# Side-chain swaps in a nanobody directed at a VRR-NUC domain

The target was a VRR-NUC domain-containing protein from *Candidatus* Scalindua sp., or possibly one domain of it.

Target sequence: MKVEKNKLILSEAEIQHQIMEYLALIPKVVPKFWRQNTGAMKIEDRFIKFGETGTSDILGYMNDGKILAIEVKRPGENPTPEQLKFLRGIHKANGIAIIARRIEDVNMRLKMAGYLK

The site comprised helical residues from Leu84 to His91 and from Asp105 to Ala113, strand residues Ile96, Ala97 and Ile99, and the tail from Gly114 to Lys117. It mixed hydrophobic side chains with basic ones.

Starting nanobody: QVQLQESGGGSVQAGGSLKLSCAASGRTFSISYMGWFRQAPGQDREFVATINWKGSANYADSVKGRFTISRDNAKNTGYLQMNSLKPEDTAVYYCAALQYPLDDNEFPKFYWGQGTQVTVSS

In silico complex, binder last:
């Protein structure tokens, strides 16, 4: 956590942690969520990928079974094309696909979708 | 780019009715939700109601049964019928829209209107 020009600036990991803590407070709305790991590893002369490219940082499901996907970004940053494609696929399949830079982004989207009052 | 313009605000006695409109213009494709939020002086902006493109609506508990949200997709316009108004409903009402493009590399975006004042007197 850094403070610049009298503002609190959170890393992406800190924002993700805050969102995870928020989700833990609403288990009747989001019964299950987890941090999704993706990446690549170099073994000898080749790369080995694990996880699907563009997969969102947080996955879970809503209390009605719809998929929840949250891509976490710092303010001013945007998802990559692969991350957008993943989110768009979830949205098209009637899941809940969110780009979140703070807890309020998640809260507002869940209200608009009718999960919170 | 989407522009939202509210209309229909004003002053009314308690128990009265008002109908708000929100006209969307510009690039109005893929508007997944249209909704209303309100803000009273000294308070945070509060959720009121939303409606998705299929017509499914959701309401805050404080307005359920008194307010009805609707939308006309052909006109890109949302409506909020407000009945049985109370002084506690006094606020600036903001239209909101979520654009969620399905076929482009464009990002999902929220848009806000400039707000319309609703005043309910005793």
């Amino acid at each position: 956590m850094k403070v610049e020009k009298n503002k609190l600036i959170l890393s992406e990991a800190e924002i993700q942690h805050q969102i995870m803590e928020y989700l833990a407070l609403i288990p009747k709305v989001v019964p299950k969520f987890w941090r999704q790991n993706t990446g690549a590893m170099k073994i000898e002369d080749r790369f080995i990928k694990f996880g699907e490219t563009g997969t969102s940082d947080i996955l879970g499901y809503m209390n009605d079974g719809k998929i929840l996907a949250i891509e976490v970004k710092r303010p001013g940053e945007n998802p990559t094309p692969e991350q957008l494609k993943f989110l768009r696929g979830i949205h098209k399949a009637n899941g809940i696909a969110i780009i979140a830079r703070r807890i309020e982004d998640v809260n507002m989207r869940l209200k608009m979708a009718g999960y919170l009052k | 780019q989407v522009q939202l313009q509210e209309s229909g605000g004003g002053s009314v006695q308690a128990g009265g009715s008002l109908k708000l409109s929100c006209a969307a213009s510009g690039r109005t494709f893929s508007i997944s939700y249209m909704g209303w939020f309100r803000q009273a002086p000294g308070q945070d902006r509060e959720f009121v109601a939303t409606i998705n493109w299929k017509g499914s609506a959701n309401y805050a508990d404080s307005v359920k049964g008194r307010f009805t949200i609707s939308r006309d997709n052909a006109k890109n316009t949302g409506y909020l019928q407000m009945n049985s108004l109370k002084p506690e409903d006094t606020a600036v009402y903001y239209c909101a829209a979520l654009q969620y493009p399905l076929d482009d590399n464009e990002f999902p975006k929220f848009y806000w209107g400039q707000g319309t004042q609703v005043t309910v007197s005793s």

Numbering is sequential along each chain and follows no antibody scheme. Every structure and binding verdict came from computation, and none was measured. A script chose the swaps, always in the binder, and applied them to the best design so far, called the template. They were kept only when the candidate was predicted to improve on it.

## Candidate 1

Glutamine was put in place of Ser32 in CDR1, with methionine in place of Tyr100 and tyrosine in place of Pro101 in CDR3. Tyr100 had packed against target His91 and Ala97, hydrogen-bonding to the latter's backbone; Ser32 grazed His91, and Pro101 grazed Arg88. Against the target, the candidate was predicted to perform worse than the template. No reliable pose emerged, leaving the cause unresolved.

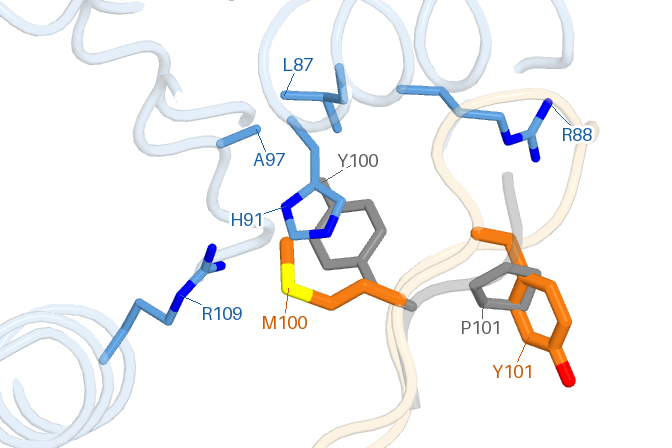
Methionine in place of Tyr100 and tyrosine in place of Pro101, overlaid on the earlier pose, with old side chains gray, new ones orange and target residues, including Arg88, His91 and Ala97, blue. Here and below, any dashes link polar atoms that lie close in one sampled model; the description keeps to bonds found in a majority of the models.

## Candidate 2

Within CDR3, isoleucine went in place of Tyr100, serine in place of Asp103 and aspartate in place of Pro108. Besides Tyr100's contacts with target His91 and Ala97, Asp103 had brushed Arg88 and Pro108 had rested on Ile99. The call was a large rise in predicted binding, and this became the template.

Ile100 retained His91, Ser103 still brushed Arg88, and Asp108 had no stable partner. Binder Phe107 left target Asn78 and gained Leu87 and Arg88, while framework Phe47 reached Lys117. The swaps may jointly have let Phe107 settle into the hydrophobic patch.

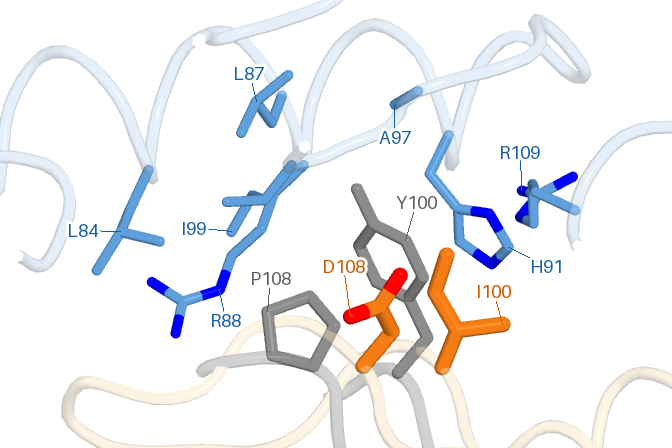
Isoleucine in place of Tyr100 and aspartate in place of Pro108, near target Arg88, His91, Ile99 and Arg109.

## Candidate 3

This CDR3 had isoleucine in place of Ala96, tyrosine in place of Leu98 and aspartate in place of Leu102. Ala96 and Leu98 had both contacted target Met112, Leu98 also met Arg109, and Leu102 skimmed Arg88. In the complex, the combination was predicted to reduce affinity greatly. The pose was uncertain; larger side chains may have crowded Met112.

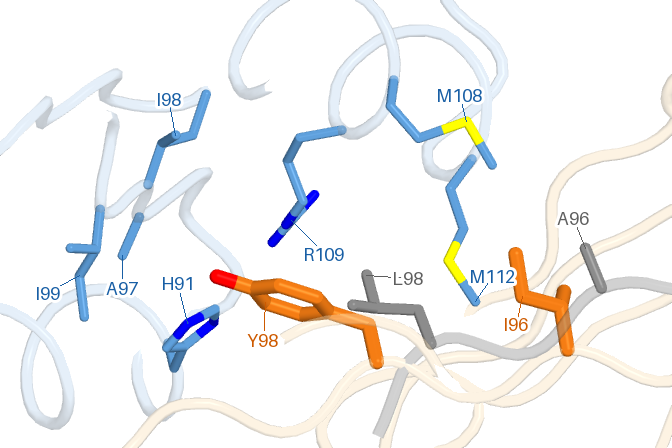
Tyrosine in place of Leu98 and isoleucine in place of Ala96, beside target Met108, Arg109 and Met112.

## Candidate 4

Glutamate was tried in place of Leu98, phenylalanine in place of Leu102 and asparagine in place of Asp104. Leu98 had lain against target Arg109 and Met112, while Leu102 brushed Arg88 and Asp104 made a backbone hydrogen bond with it. The candidate was predicted to perform far worse than the template. It lacked a dependable pose. A carboxylate beside Met112 was plausibly costly, even with an arginine nearby.

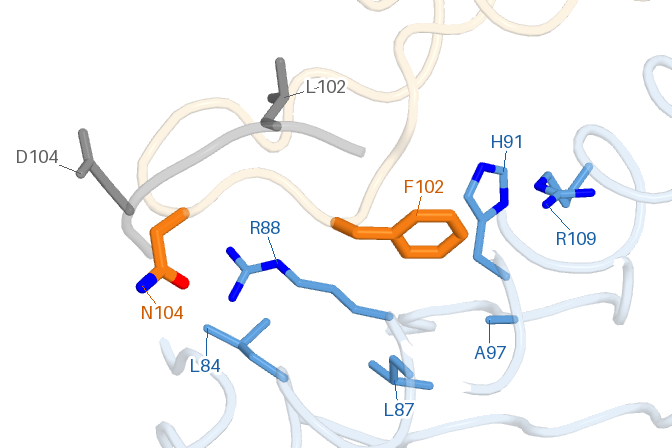
Phenylalanine in place of Leu102 and asparagine in place of Asp104, overlaid on the earlier pose near target Leu84 and Arg88.

## Candidate 5

The swaps were glycine in place of Thr50 in CDR2, tyrosine in place of Phe107 and histidine in place of Phe110. Thr50 had packed on target Met112 and hydrogen-bonded to its backbone. Phe107 had touched Leu87, Arg88, His91, Ala97 and Ile99, and Phe110 had covered Met108 and Met112. Predicted binding went sharply down, with no convincing pose. Glycine could not supply threonine's hydroxyl, and the more polar rings may have suited these greasy surfaces poorly.

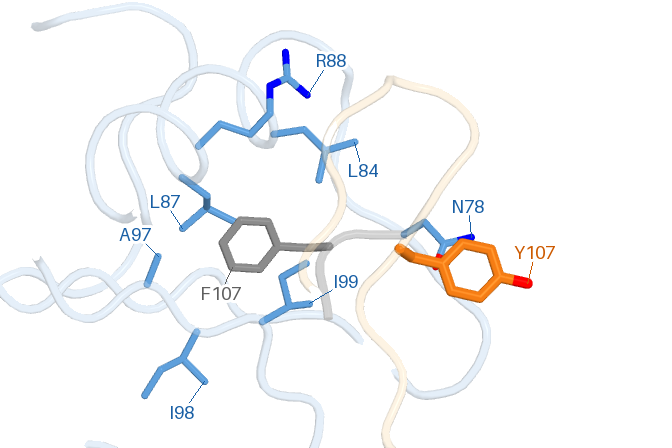
Tyrosine in place of Phe107, among target Leu84, Leu87, Arg88, Ala97 and Ile99.

## Candidate 6

Isoleucine stood in place of Gly35 in CDR1, phenylalanine in place of Leu102 and tyrosine in place of Phe110. Gly35 had lightly touched target Met112, Leu102 had skimmed Arg88, and Phe110 had packed against Met108 and Met112. The set was computed to be affinity-reducing.

Tyr110 kept both methionine contacts, Phe102 had no lasting partner, and binder Trp53 reached target His91. Ile35 packed on Met112, but binder Ala96 lost that contact and Asp61 lost its salt bridge to target Lys117. Added bulk at position 35 may have displaced existing interactions.

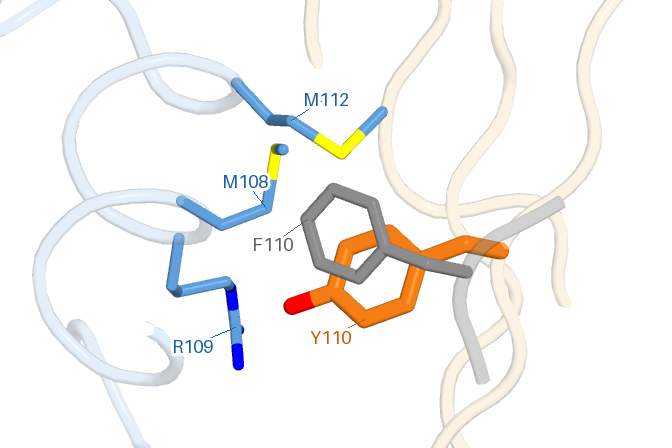
Tyrosine in place of Phe110, beside target Met108, Arg109 and Met112.

## Candidate 7

This candidate carried valine in place of Tyr33 in CDR1, arginine in place of Ile100 and methionine in place of Phe107. Tyr33 had covered target Met112 and Ala113, Ile100 had met His91, and Phe107 had occupied the patch around Leu87. Its predicted performance fell far below the template's, and it could not be placed with confidence. Losing the aromatic rings and adding positive charge to a basic site were both plausible causes.

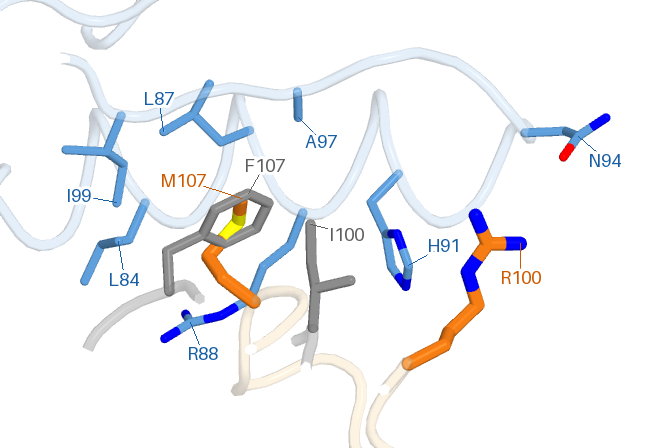
Methionine in place of Phe107 and arginine in place of Ile100, near target Leu87, Arg88, His91 and Ile99.

## Candidate 8

Methionine went in place of Tyr33, isoleucine in place of Leu102 and aspartate in place of Glu106. Tyr33 had rested on target Met112 and Ala113; the others only grazed Arg88. The call on predicted binding was steeply down. No trustworthy pose resulted, perhaps because a flexible chain replaced the tyrosine's flat face poorly.

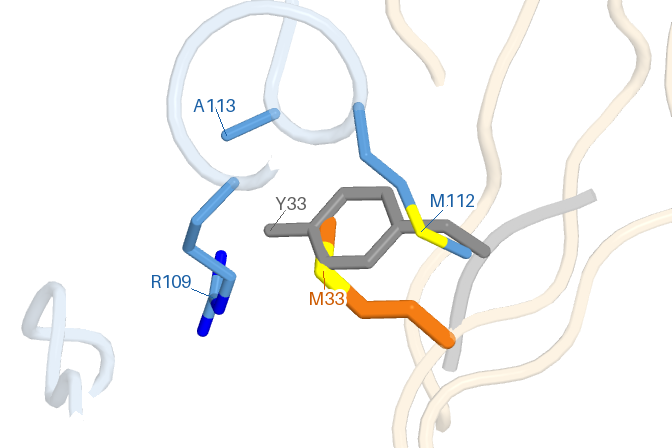
Methionine in place of Tyr33, near target Arg109, Met112 and Ala113.

## Candidate 9

Leucine was put in place of Thr50, isoleucine in place of Ala97 and valine in place of Asn105. Thr50 had hydrogen-bonded to and packed against target Met112, which binder Ala97 just reached; Asn105 brushed target Leu84. The modelled effect was a large loss of affinity, without a settled pose. Leucine, like glycine earlier, lacked the hydroxyl that probably engaged the target backbone.

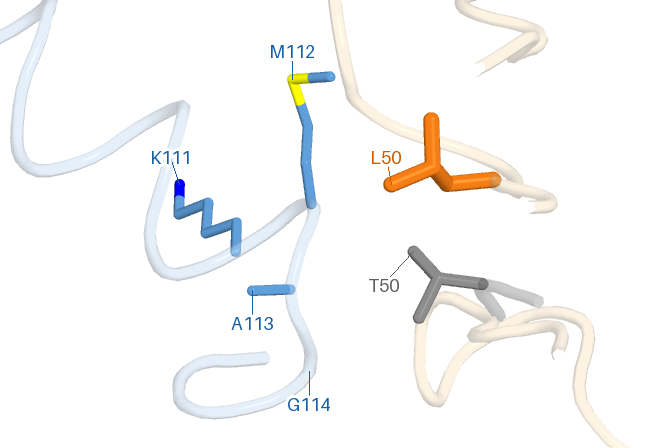
Leucine in place of Thr50, beside target Lys111, Met112, Ala113 and Gly114.

## Candidate 10

CDR2 received aspartate in place of Lys54 and arginine in place of Tyr59, and CDR3 isoleucine in place of Leu102. Lys54 had no regular partner, while Tyr59 skimmed target Lys117 and Leu102 skimmed Arg88. The candidate was predicted to fare much worse than the template. Its pose was unreliable, and such marginal contacts did not explain the loss.

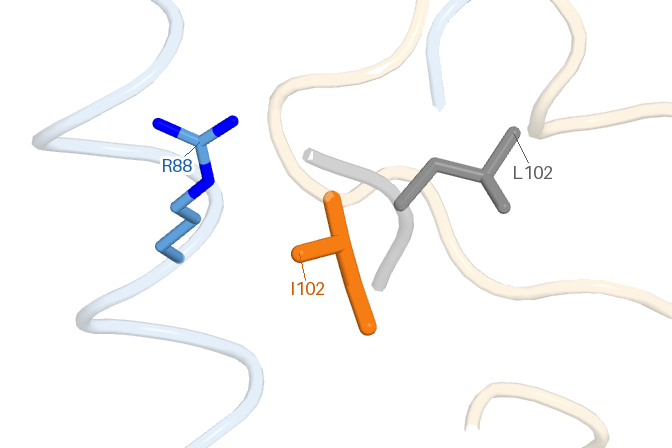
Isoleucine in place of Leu102, overlaid on the earlier pose beside target Arg88.

## Candidate 11

Tryptophan was tried in place of Tyr33, arginine in place of Tyr59 and asparagine in place of Ser103. Tyr33 had lain on target Met112 and Ala113, with Tyr59 grazing Lys117 and Ser103 grazing Arg88. Computed binding dropped substantially.

Trp33 kept the tyrosine's partners, Arg59 had no stable contact, and Asn103 and Pro101 formed backbone hydrogen bonds with target Arg88. Despite these and other gains, binder Phe37 and Ala96 lost Met112, and Phe47 lost Lys117. The larger ring may have disturbed packing around the methionine.

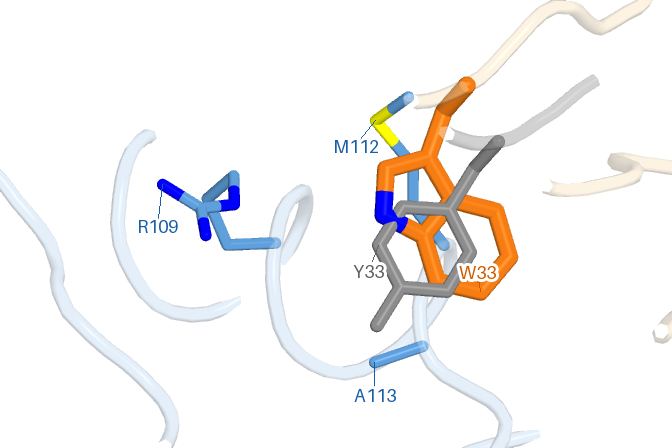
Tryptophan in place of Tyr33, near target Arg109, Met112 and Ala113.

## Candidate 12

Histidine stood in place of Asn58 in CDR2, threonine in place of Asn105 and tyrosine in place of Phe110. Asn58 had packed against target Gly114, Asn105 had brushed Leu84, and Phe110 had covered Met108 and Met112. Together the swaps were predicted to enhance affinity, and the candidate became the template.

His58 added a hydrogen bond to the Gly114 backbone, while Thr105 still brushed Leu84. Tyr110 gave up Met112, kept Met108 and hydrogen-bonded to both the backbone and side chain of Arg109. These polar contacts probably helped. Tyr110 had not made them in candidate 6, so its value seemed to depend on context.

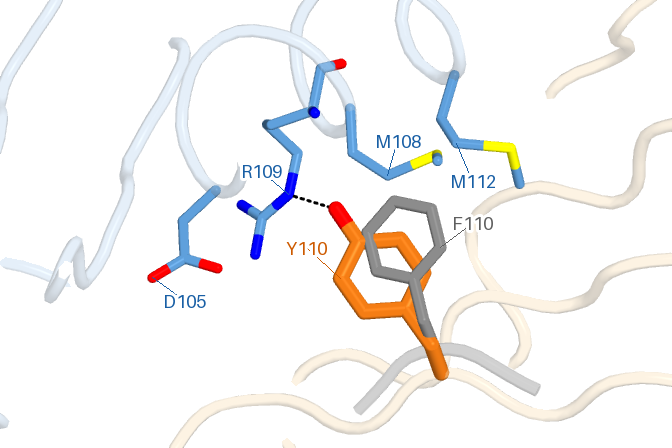
Tyrosine in place of Phe110, near target Asp105, Met108, Arg109 and Met112.

## Candidate 13

The swaps were isoleucine in place of Leu98, phenylalanine in place of Ile100 and glycine in place of Asp104. Leu98 had contacted target Arg109 and Met112, Ile100 had met His91, and Asp104 now only skimmed Leu84 and Arg88. The candidate was predicted to perform far worse than the template.

The pose shifted, bringing some new contacts elsewhere. Ile98 kept its partners and Gly104 grazed only Leu84. Phe100 spread across target Leu87, Arg88, His91 and Ala97, while binder Phe107 lost Leu87 and Arg88. The rings apparently competed for one patch, consistent with the earlier gain when Tyr100 was removed.

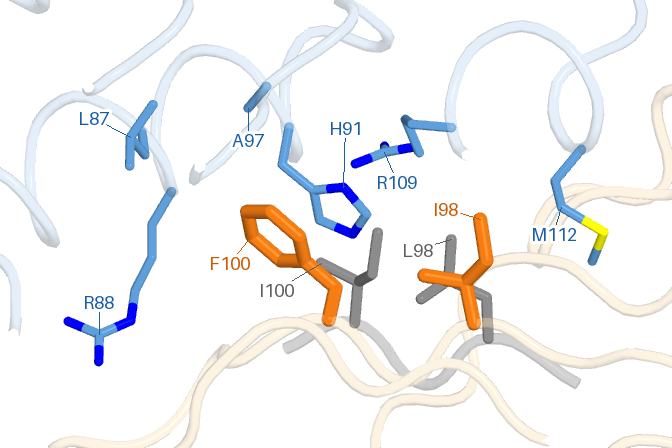
Phenylalanine in place of Ile100 and isoleucine in place of Leu98, near target Leu87, Arg88, His91 and Met112.

## Candidate 14

Arginine went in place of Trp53, lysine in place of Pro101 and proline in place of Asp108. Trp53 had no persistent contact and Pro101 lay against target Arg88; in this template, Asp108 formed a salt bridge with Arg109. Predicted binding was down by a wide margin, with no secure pose. Removing an acid while adding bases probably suited this positively charged site badly.

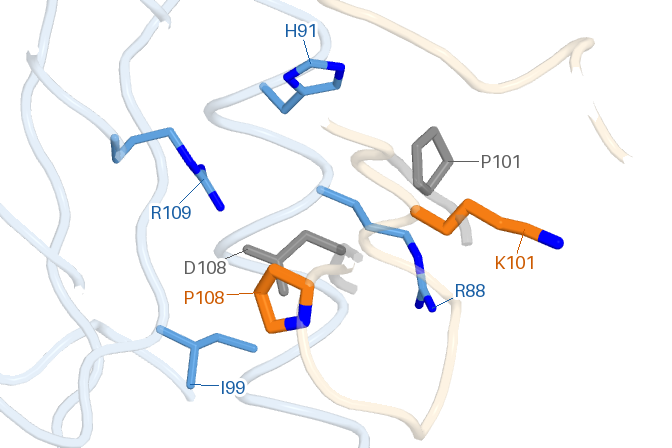
Proline in place of Asp108 and lysine in place of Pro101, overlaid on the earlier pose near target Arg88 and Arg109.

## Candidate 15

This CDR3 carried methionine in place of Ala97 and isoleucine in place of both Asp104 and Phe107. Binder Ala97 had grazed target Met112, Asp104 had grazed Leu84 and Arg88, and Phe107 had filled the Leu87 patch. A large reduction in affinity was predicted, and the pose was indeterminate. Isoleucine may have been too small to cover the ring's footprint.

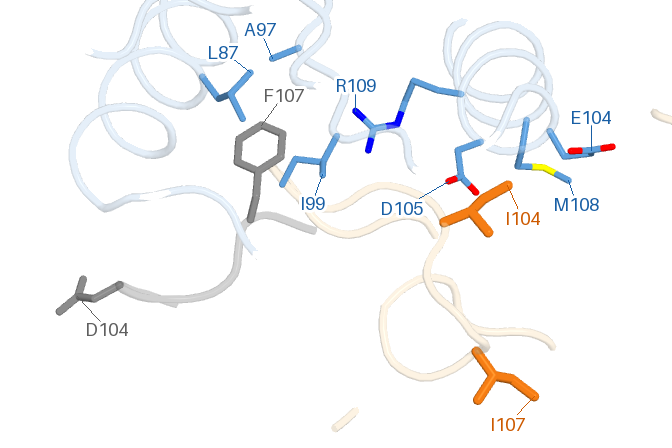
Isoleucine in place of both Phe107 and Asp104, overlaid on the earlier pose near target Leu87, Ala97 and Ile99.

## Candidate 16

Arginine was put in place of Tyr33, asparagine in place of Asp108 and tryptophan in place of Tyr110. Tyr33 had covered target Met112 and Ala113, Asp108 had paired with Arg109, and Tyr110 had bonded to Arg109 while packing on Met108. Modelled performance was far below the template's, without a credible pose. Losing both the charge and the hydroxyl that engaged Arg109 may have contributed.

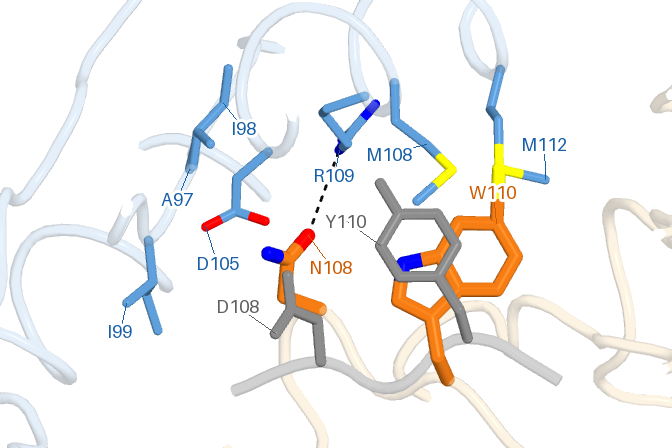
Tryptophan in place of Tyr110 and asparagine in place of Asp108, near target Met108, Arg109 and Met112.

## Candidate 17

Arginine stood in place of Pro101, glutamate in place of Asp104 and proline in place of Asp108. Pro101 had packed against target Arg88, Asp104 had brushed Leu84 and Arg88, and Asp108 had bridged to Arg109. The call was a steep fall in predicted binding. The pose was unresolved, but as in candidate 14, charge repulsion near Arg88 and loss of the salt bridge were plausible causes.

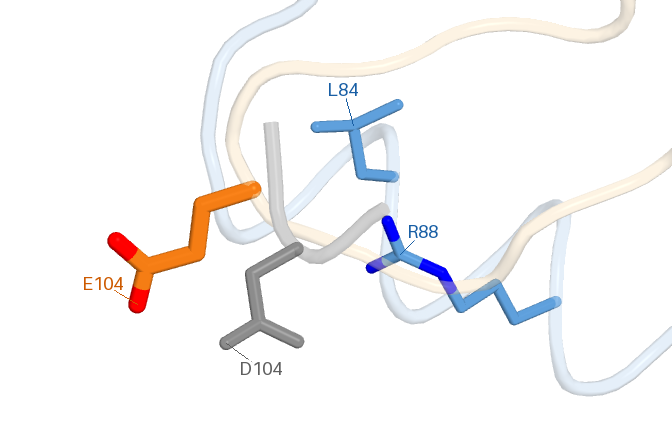
Glutamate in place of Asp104, overlaid on the earlier pose near target Leu84 and Arg88.

## Candidate 18

Lysine was tried in place of Ile100, asparagine in place of Ser103 and serine in place of Asp108. Ile100 had rested on target His91, Ser103 now made a backbone hydrogen bond with Arg88, and Asp108 paired with Arg109. The combination was computed to be strongly affinity-reducing and gave no firm pose. Again, a more positive CDR3 may have been unwelcome beside the target's arginines.

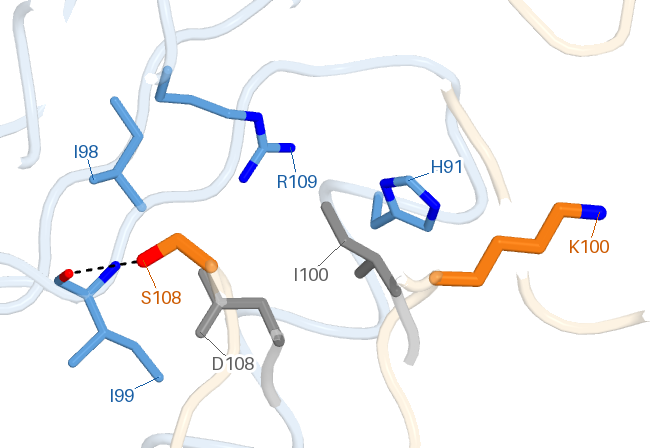
Serine in place of Asp108 and lysine in place of Ile100, near target His91, Ile99 and Arg109.

## Candidate 19

Leucine went in place of Tyr33, glutamate in place of Asp108 and alanine in place of Tyr110. Tyr33 had contacted target Met112 and Ala113, Asp108 and Tyr110 had both engaged Arg109, and Tyr110 also touched Met108. The candidate was predicted to perform much worse than the template, and its placement was uncertain. Glutamate preserved the charge, so the missing rings were the likelier cause, although its extra length could have mattered.

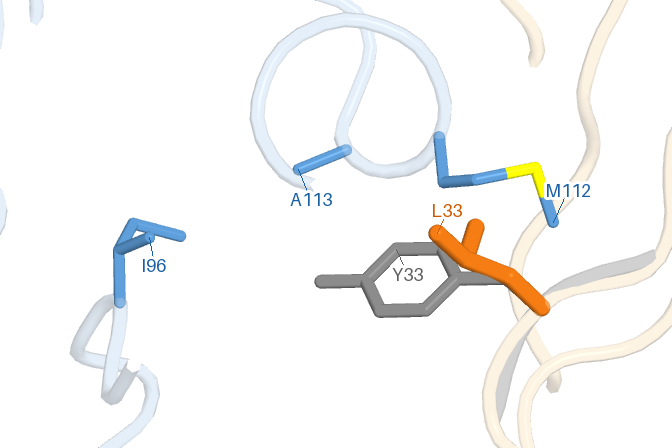
Leucine in place of Tyr33, overlaid on the earlier pose near target Ile96, Met112 and Ala113.

## The resulting design and the target's preferences

Candidate 12 was the best overall, with a confidently modelled interface and predicted binding far better than the starting nanobody's. It carried His58, Ile100, Ser103, Thr105, Asp108 and Tyr110.

Final sequence: QVQLQESGGGSVQAGGSLKLSCAASGRTFSISYMGWFRQAPGQDREFVATINWKGSAHYADSVKGRFTISRDNAKNTGYLQMNSLKPEDTAVYYCAALQIPLSDTEFDKYYWGQGTQVTVSS

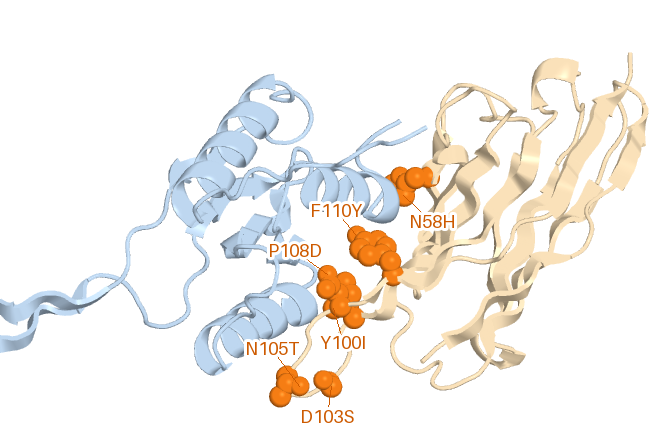
The whole final complex, with the target pale blue, the binder pale orange and side chains that differ from the start as orange spheres.

Because swaps always came in groups, preferences at single positions remained inferences. The predictions favored close packing around target Met108 and Met112, supplied by binder Tyr33, Ala96 and Leu98 and by framework Phe37 and Trp112. On the patch formed by target Leu87, Arg88, His91, Ala97 and Ile99, they favored phenylalanine at binder position 107, with a compact aliphatic neighbor such as Ile100.

Around these hydrophobic contacts, the predictions favored well-placed polar groups: binder Thr50 and His58 at the target backbone of Met112 and Gly114, and Asp108 and Tyr110 at target Arg109. They disfavored extra bulk around Met112, a competing ring at binder position 100, replacement of Tyr33 or Phe107, and added positive charge facing this already basic site.